# Minibinder variants against a DUF982 domain-containing protein

The target is a DUF982 domain-containing protein.

Target sequence: MDDKRFPSPLELRLTEAHTRRVATVWEAIECLQTQWPISTLPAYRAAMRACRDALDGLRPVSEARRAFRTAAREAGLLGAKAGPPARPVSQDINPRRTGAPATQSRSA

Starting minibinder sequence: LRMSRYFRKQFRKLAKEDPKAGRRVRRIFRELRKARTSKEKRRVLKKLAKTLEKASERSKVFKSEKERRRFLRMLEIIMDDALN

Here is the predicted structure of the unmutated complex.
């Protein structure tokens, strides 16, 4: 059983200083269960069901990604107030690089 | 309510390894199908989660703690769907 990789990763803004890149259906499930501020919103349940269905091969992984993105938007985890980055910014200076080793593979 | 294919496959392996746990879990699933109110469903689901968590802790079916947690995460999805 593979992790069911997304066509492209989705970035979540968990706090102003912390983002998380979600690349698989299993990572999305973990985020939904451990990182969601409000689990009673309608899109939350739809995302959980779509992820389950994708793991079972009953729904395309792209649709699970779309449902997950919708839930993240509803929970306020997608929006960025700052404009697009205009300069290359090294990720090795991210203050969260020592946080979650399993999710934030060590950058050194 | 459909069970995940992933969950059923893992549960089948667990039940083969531990037939007593398997029979207990199957009985709890039958209780869940008979439950009519949200209160009854929550009570049965709490029993299901406790039973499977304990059985998964002693099982050799899971190659790693990550795989055991994935099994329990899928159970949470099934439980949430059942309350719907």
């Amino acid at each position: 059983m593979d992790d069911k990789r997304f066509p492209s990763p989705l970035e979540l803004r968990l706090t102003e200083a912390h983002t998380r890149r979600v690349a698989t259906v299993w990572e999305a499930i973990e985020c939904l269960q451990t990182q969601w501020p409000i689990s009673t919103l309608p899109a939350y349940r739809a995302a959980m069901r779509a992820c389950r269905d994708a793991l079972d091969g009953l729904r395309p992984v792209s649709e699970a990604r779309r449902a997950f993105r919708t839930a993240a938007r509803e929970a306020g985890l997608l929006g960025a107030k700052a404009g697009p980055p205009a300069r290359p910014v090294s990720q090795d200076i991210n203050p969260r690089r020592t946080g979650a080793p399993a999710t934030q593979s060590r950058s050194a | 309510l459909r069970m995940s294919r992933y969950f059923r496959k893992q549960f089948r392996k667990l039940a083969k390894e531990d037939p007593k746990a398997g029979r207990r879990v199957r009985r709890i699933f039958r209780e869940l199908r008979k439950a009519r109110t949200s209160k009854e469903k929550r009570r049965v689901l709490k029993k299901l989660a406790k039973t499977l968590e304990k059985a998964s802790e002693r099982s050799k079916v899971f190659k790693s703690e990550k795989e055991r947690r994935r099994f329990l995460r899928m159970l949470e999805i099934i439980m949430d769907d059942a309350l719907n």

Structures and outcomes alike are computed, not measured: each change in binding reflects how a structure prediction model rates that variant's interface.

## 1. L1D and R73S

Probably, L1D together with R73S leaves the binder holding the target much less tightly, as the model predicts it. The starting design remains the incumbent. L1 sits in the N-terminal loop and has no steady contact with the target. R73, on helix 4, lies against the target's I29, E30 and Q33, with a salt bridge to E30 and a backbone hydrogen bond to Q33. The variant has no reliably placed pose, so its new contacts cannot be read. One likely factor is that serine is too short and uncharged to replace arginine's salt bridge, though L1D is not ruled out.

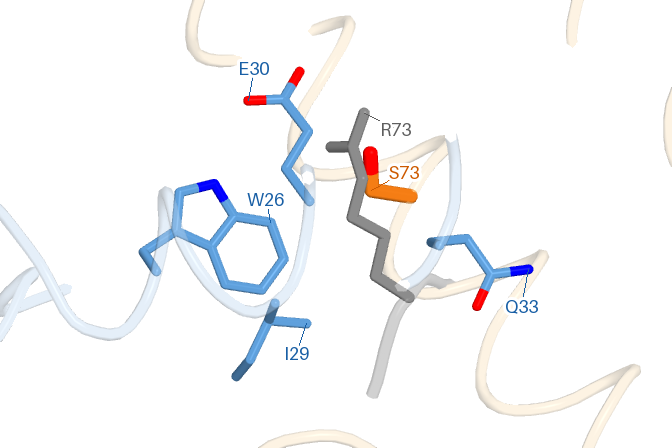
Close-up of R73S, with the old side chain in gray, the new one in orange and the target's W26, I29, E30 and Q33 in blue. In every panel, a dashed line is a polar contact in that particular model; the text goes by what most predictions agree on, which may be fewer bonds.

## 2. E76Q and D80Q

If E76Q and D80Q are introduced into the binder, predicted binding stays about the same. Neither is carried forward. Both positions are on helix 4. E76 only grazes the target's Q33, and glutamine does likewise. D80 forms a salt bridge with the target's R45, which the uncharged Q80 cannot keep. Elsewhere, binder residue R5 gains packing on L58, while S4 loses its contacts with R52 and D56, and R73 loses its backbone hydrogen bond to Q33. The level outcome suggests that the D80 salt bridge contributes little here, or that other small shifts offset its loss.

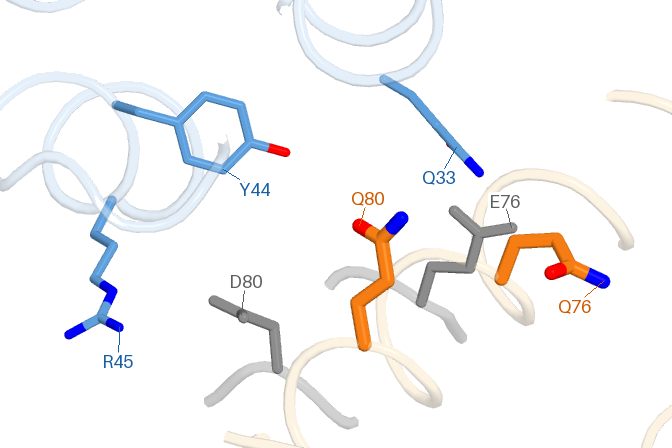
Close-up of D80Q and E76Q, with the target's Q33, Y44 and R45 drawn.

## 3. R2Y and E76Q

Put simply, R2Y and E76Q make this binder stick to the target more tightly, by the model's prediction. Both are carried forward into a new incumbent. In the N-terminal loop, R2 has only slight contact with the target's R52. Y2 lies against R52 and adds a hydrogen bond to D56. On helix 4, Q76 now packs on the target's Q33, where E76 merely grazed it. An aromatic ring probably suits the space beside R52 better than a second positive charge does. E76Q also appears in the previous variant without a gain, which points towards R2Y, but R2Y is not tested alone.

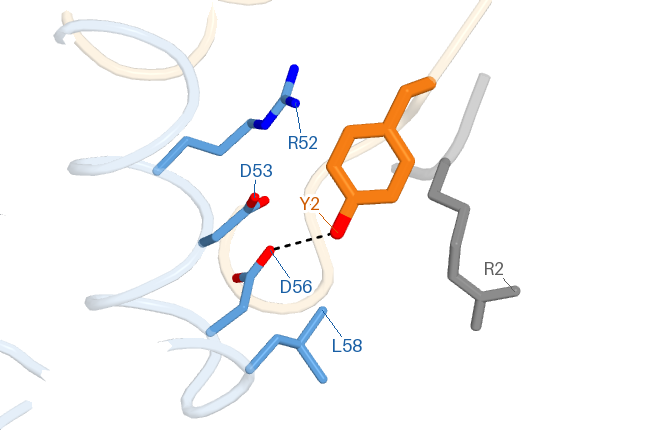
Close-up of R2Y, with the target's R52, D53, D56 and L58 drawn.

## 4. Y2R and R24E

Probably, Y2R with R24E leaves the binder predicted to bind the target less tightly. The incumbent stays. Y2R restores the starting residue in the N-terminal loop, and the tyrosine's packing on R52 and hydrogen bond to D56 disappear. R2 makes a backbone hydrogen bond to the target's R52, but its positive charge sits close to both R49 and R52. Repulsion between like charges is a plausible reason for the loss. R24, on helix 2, has no steady contact with the target before or after its change to glutamate, so the contacts show no role for it.

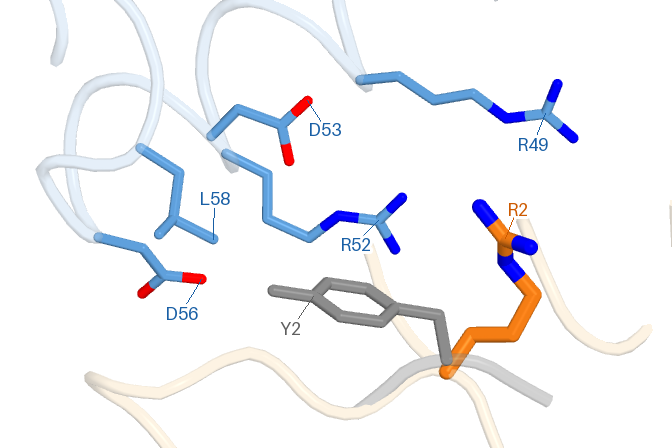
Close-up of Y2R, with the target's R49, R52, D53, D56 and L58 drawn.

## 5. Q76Y and I77V

If Q76Y and I77V are introduced into the binder, binding to the target is expected to weaken. The incumbent stays. These neighbours are on helix 4. Q76 packs on the target's Q33, but Y76 makes only glancing contact with it. I77 packs on I29, M48 and R52, and V77 keeps the last two but loses I29. Binder residue M74 gains W26, while N84 loses its packing on R45. Valine is smaller than isoleucine, which may leave the nonpolar surface less well filled, although the two mutations cannot be separated.

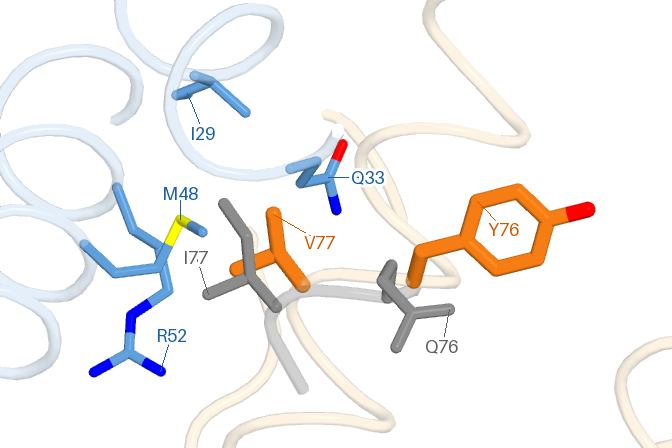
Close-up of I77V and Q76Y, with the target's I29, Q33, M48 and R52 drawn.

## 6. Y2E and M74I

Put simply, Y2E and M74I make this binder stick to the target less tightly, in the model's estimate. The incumbent stays. In the N-terminal loop, E2 has no steady contact and gives up everything Y2 had at R52 and D56. On helix 4, M74 packs on the target's R52, whereas I74 turns up against W26 and L55. N84 also loses its packing on R45. Losing the aromatic ring at position 2 is a likely contributor, since the new contacts at position 74 are themselves reasonable nonpolar ones.

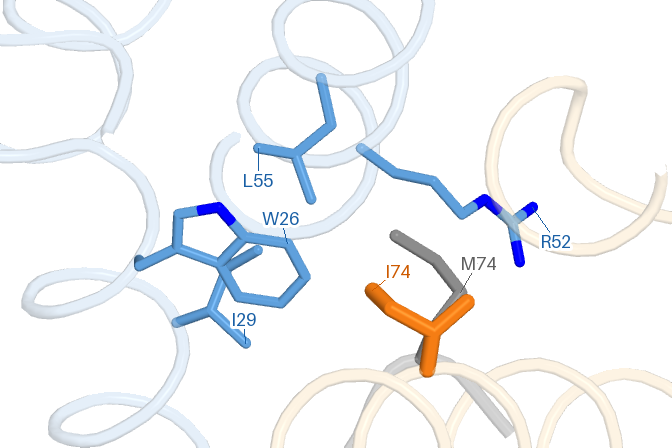
Close-up of M74I, with the target's W26, I29, R52 and L55 drawn.

## 7. A15M and R73L

Probably, A15M with R73L leaves the binder holding the target more tightly, as predicted. Both are carried forward. A15, on helix 1, has no steady target contact, and neither does M15. R73, on helix 4, packs on the target's E30 and Q33, with a salt bridge to E30 and a backbone hydrogen bond to Q33. L73 keeps the packing but loses both polar links. Y2 gains a backbone hydrogen bond to R52, M74 gains W26 and I77 gains Q33, while S4 loses R52 and D56 and I77 loses I29. Leucine's nonpolar side chain may fit this surface without the cost of burying a charge, but A15M could also contribute.

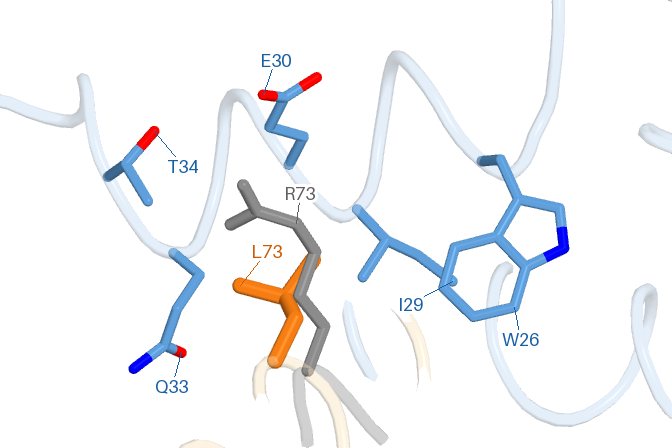
Close-up of R73L, with the target's W26, I29, E30, Q33 and T34 drawn.

## 8. K66P and L73I

If K66P and L73I are introduced into the binder, binding to the target is predicted to weaken. The incumbent stays. Both residues are on helix 4. K66 has no steady target contact before or after. L73 packs on the target's E30 and Q33, while I73 packs on W26 and Q33. Binder residue Y6 loses its packing on W26. Proline generally disfavors a helix, so K66P may disturb the helix that carries much of the interface. The isoleucine may matter too, and this variant does not separate them.

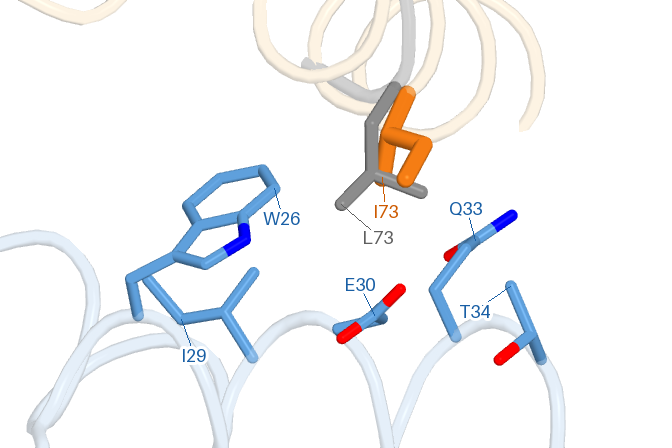
Close-up of L73I, with the target's W26, I29, E30, Q33 and T34 drawn.

## 9. V61I and I78L

Put simply, V61I and I78L make this binder stick to the target more tightly, according to the model. Both are carried forward. V61 lies in a loop and has no steady target contact, and I61 has none either. I78, on helix 4, only brushes the target's R52, and L78 does the same. The contacts do not explain the gain. All four side chains are nonpolar, so a subtle effect on the binder's own packing is possible, but nothing here demonstrates it.

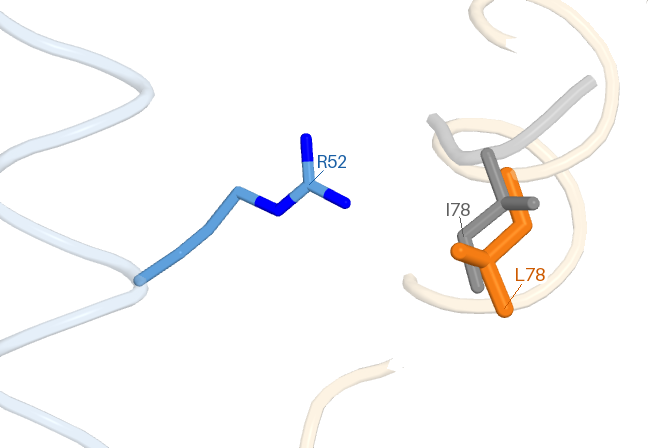
Close-up of I78L, with the target's R52 drawn.

## 10. S4M and R5K

Probably, S4M with R5K leaves the binder predicted to hold the target much less tightly. The incumbent stays. S4, in the N-terminal loop, makes slight contact with the target's D56. R5, at the start of helix 1, packs on D56 and hydrogen-bonds to it through its backbone. In the variant the binder settles in a different position, and neither M4 nor K5 has a steady contact. Y2 loses its backbone hydrogen bond to R52, Y6 loses W26 and I77 loses M48. Replacing small, polar S4 with bulky, nonpolar methionine may disturb this end of the binder, though R5K changes with it.

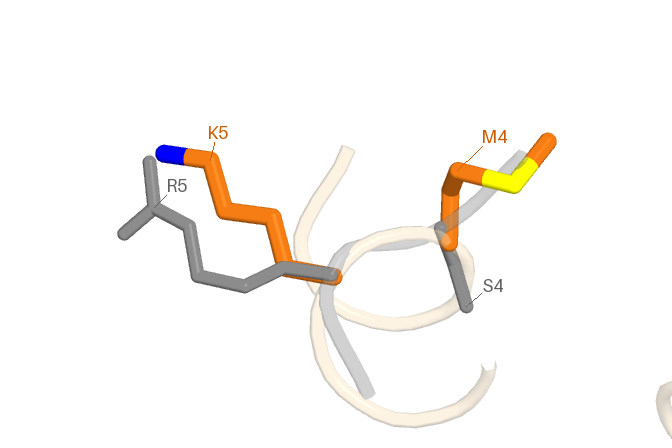
Close-up of R5K and S4M, with the old binder laid onto the new pose and no target residue close enough to be drawn.

## 11. R70K and L73F

If R70K and L73F are introduced into the binder, binding to the target is expected to weaken greatly. The incumbent stays. Both positions are on helix 4. R70 forms a salt bridge with the target's D3 and packs on W26, while L73 packs on I29, E30 and Q33. The variant has no dependable pose, so the replacement contacts are unknown. Lysine keeps the positive charge, so charge loss cannot be the reason. Phenylalanine's larger ring may not fit where leucine does, but the pair leaves this unresolved.

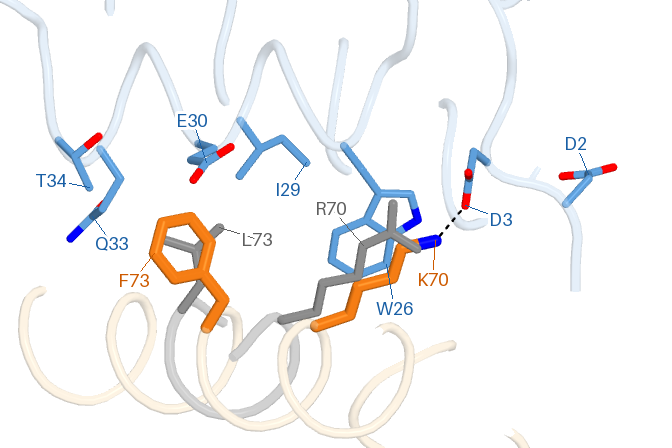
Close-up of L73F and R70K, with the target's D2, D3, W26, I29, E30, Q33 and T34 drawn.

## 12. R70E and Q76R

Put simply, R70E and Q76R make this binder stick to the target far less tightly, by prediction. The incumbent stays. On helix 4, E70 still packs on the target's W26 but loses the salt bridge that R70 makes with D3. Q76 packs on Q33, which R76 only grazes. R5 loses its packing on D56, and Y6 loses W26. Reversing the charge at position 70 places a negative side chain near acidic D3, a likely source of repulsion, although Q76R may add to the loss.

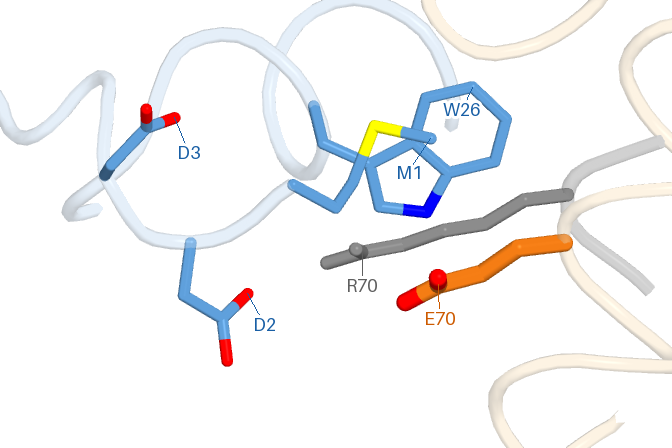
Close-up of R70E, with the target's M1, D2, D3 and W26 drawn.

## 13. R5H and M74L

Probably, R5H with M74L leaves the binder holding the target just as tightly, in the model's view. Neither is carried forward. On helix 1, H5 keeps the packing on the target's D56 and the backbone hydrogen bond to it. On helix 4, L74 packs on W26, as M74 does. Methionine and leucine are both nonpolar and similar in bulk, which fits the unchanged result.

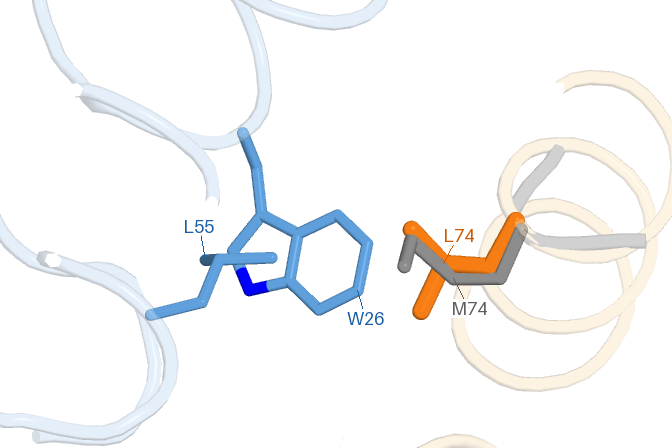
Close-up of M74L, with the old binder laid onto the new pose and the target's W26 and L55 drawn.

## 14. R70N and L73V

If R70N and L73V are introduced into the binder, binding to the target is predicted to weaken greatly. The incumbent stays. On helix 4, R70 has its salt bridge to the target's D3 and its packing on W26, and L73 lies against I29, E30 and Q33. No trustworthy pose emerges for the variant, so neither new side chain can be assigned contacts. Asparagine is uncharged and cannot replace the salt bridge, which probably contributes. Valine is also smaller than leucine, and the two effects remain entangled.

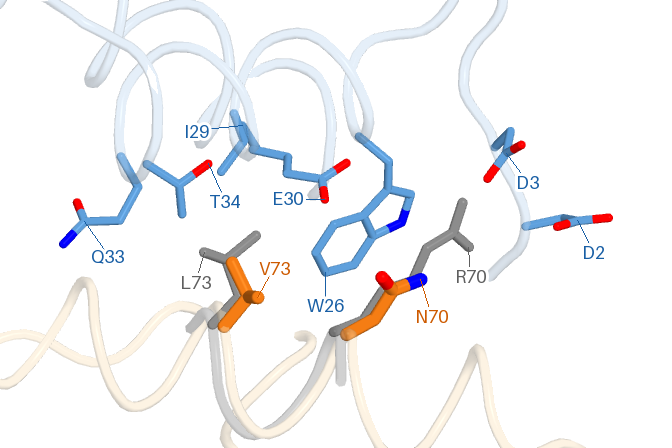
Close-up of L73V and R70N, with the variant laid onto the earlier design's pose and the target's D2, D3, W26, I29, E30, Q33 and T34 drawn.

## 15. R5K and M74V

Put simply, R5K and M74V make this binder stick to the target less tightly, the model predicts. The incumbent stays. K5, on helix 1, retains both the packing on the target's D56 and the backbone hydrogen bond to it. V74, on helix 4, still packs on W26. The one listed loss is Y2's backbone hydrogen bond to R52, so the contacts explain the result only in part. Valine's smaller side chain may fill the space beside W26 less well than methionine's.

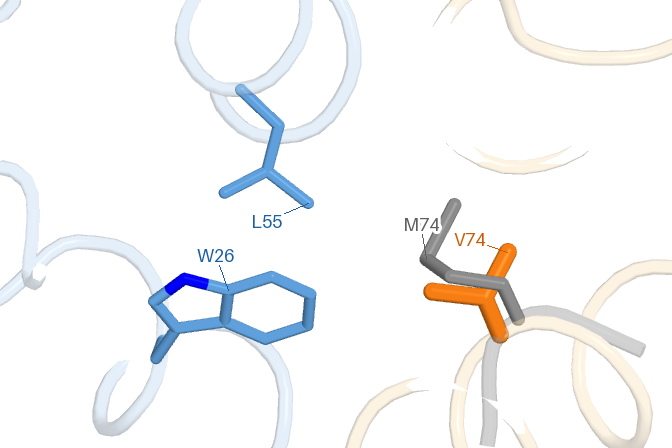
Close-up of M74V, with the old binder laid onto the new pose and the target's W26 and L55 drawn.

## 16. Y2W and R24E

Probably, Y2W with R24E leaves the binder predicted to bind the target more tightly. Both are carried forward. In the N-terminal loop, Y2 packs on the target's R52 and makes a backbone hydrogen bond to it, but W2 has no steady contact. Position 24, on helix 2, has none before or after. The gains lie elsewhere: R5 packs on L58, Y6 packs on L55, and R70 adds a salt bridge with E30. Why these accompany the two mutations is not clear from the contacts.

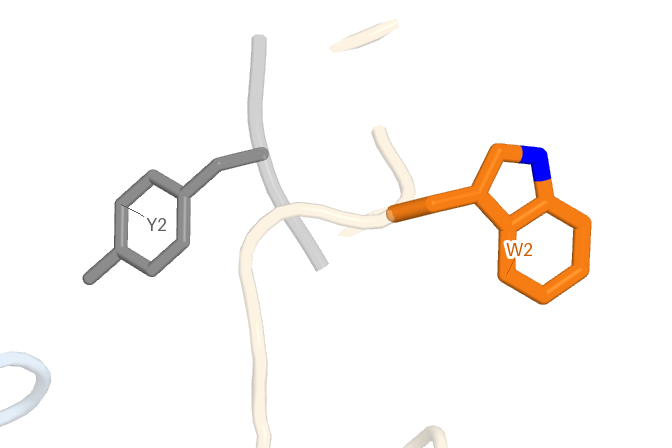
Close-up of Y2W, with the old binder laid onto the new pose and no target residue close enough to be drawn.

## The final design

The last incumbent is the best design overall, and it is predicted to bind far more tightly than the starting one. It carries R2W, A15M, R24E, V61I, R73L, E76Q and I78L.

Final minibinder sequence: LWMSRYFRKQFRKLMKEDPKAGREVRRIFRELRKARTSKEKRRVLKKLAKTLEKASERSKIFKSEKERRRFLLMLQILMDDALN

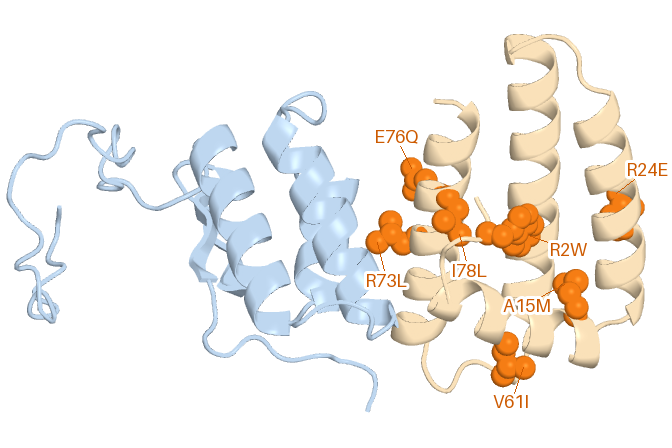
The whole final complex, with the target in pale blue, the binder in pale orange and the side chains that differ from the start as orange spheres.

## What this target wants from a binder

The predictions favor a binder that lays helix 4 along the target's W26, E30, Q33, M48 and R52, while the start of helix 1 meets D56.

Position 70 favors arginine, which pairs with acidic D3 and E30 and packs on W26. Lysine, glutamate and asparagine all accompany large predicted losses, each alongside another mutation. Position 73 favors leucine. Serine, isoleucine, phenylalanine and valine all appear in weaker variants, again never alone. At position 74, methionine and leucine look interchangeable beside W26, while isoleucine and valine come with losses. Position 77 favors isoleucine over valine, on the evidence of one paired variant.

Near the N-terminus, position 2 favors an aromatic residue: tyrosine and tryptophan appear in gains, arginine and glutamate in losses. Tryptophan's lack of steady contact leaves the reason open. At position 5, histidine is tolerated, whereas lysine appears in two weaker variants. At position 76, glutamine serves better than tyrosine or arginine appears to.

The things to avoid are negative charge facing D3, extra positive charge near R49 and R52, and proline within helix 4, though the last rests on a single paired variant. Y6 and D81 also contact the target in the final design, but neither is varied, so their importance remains untested.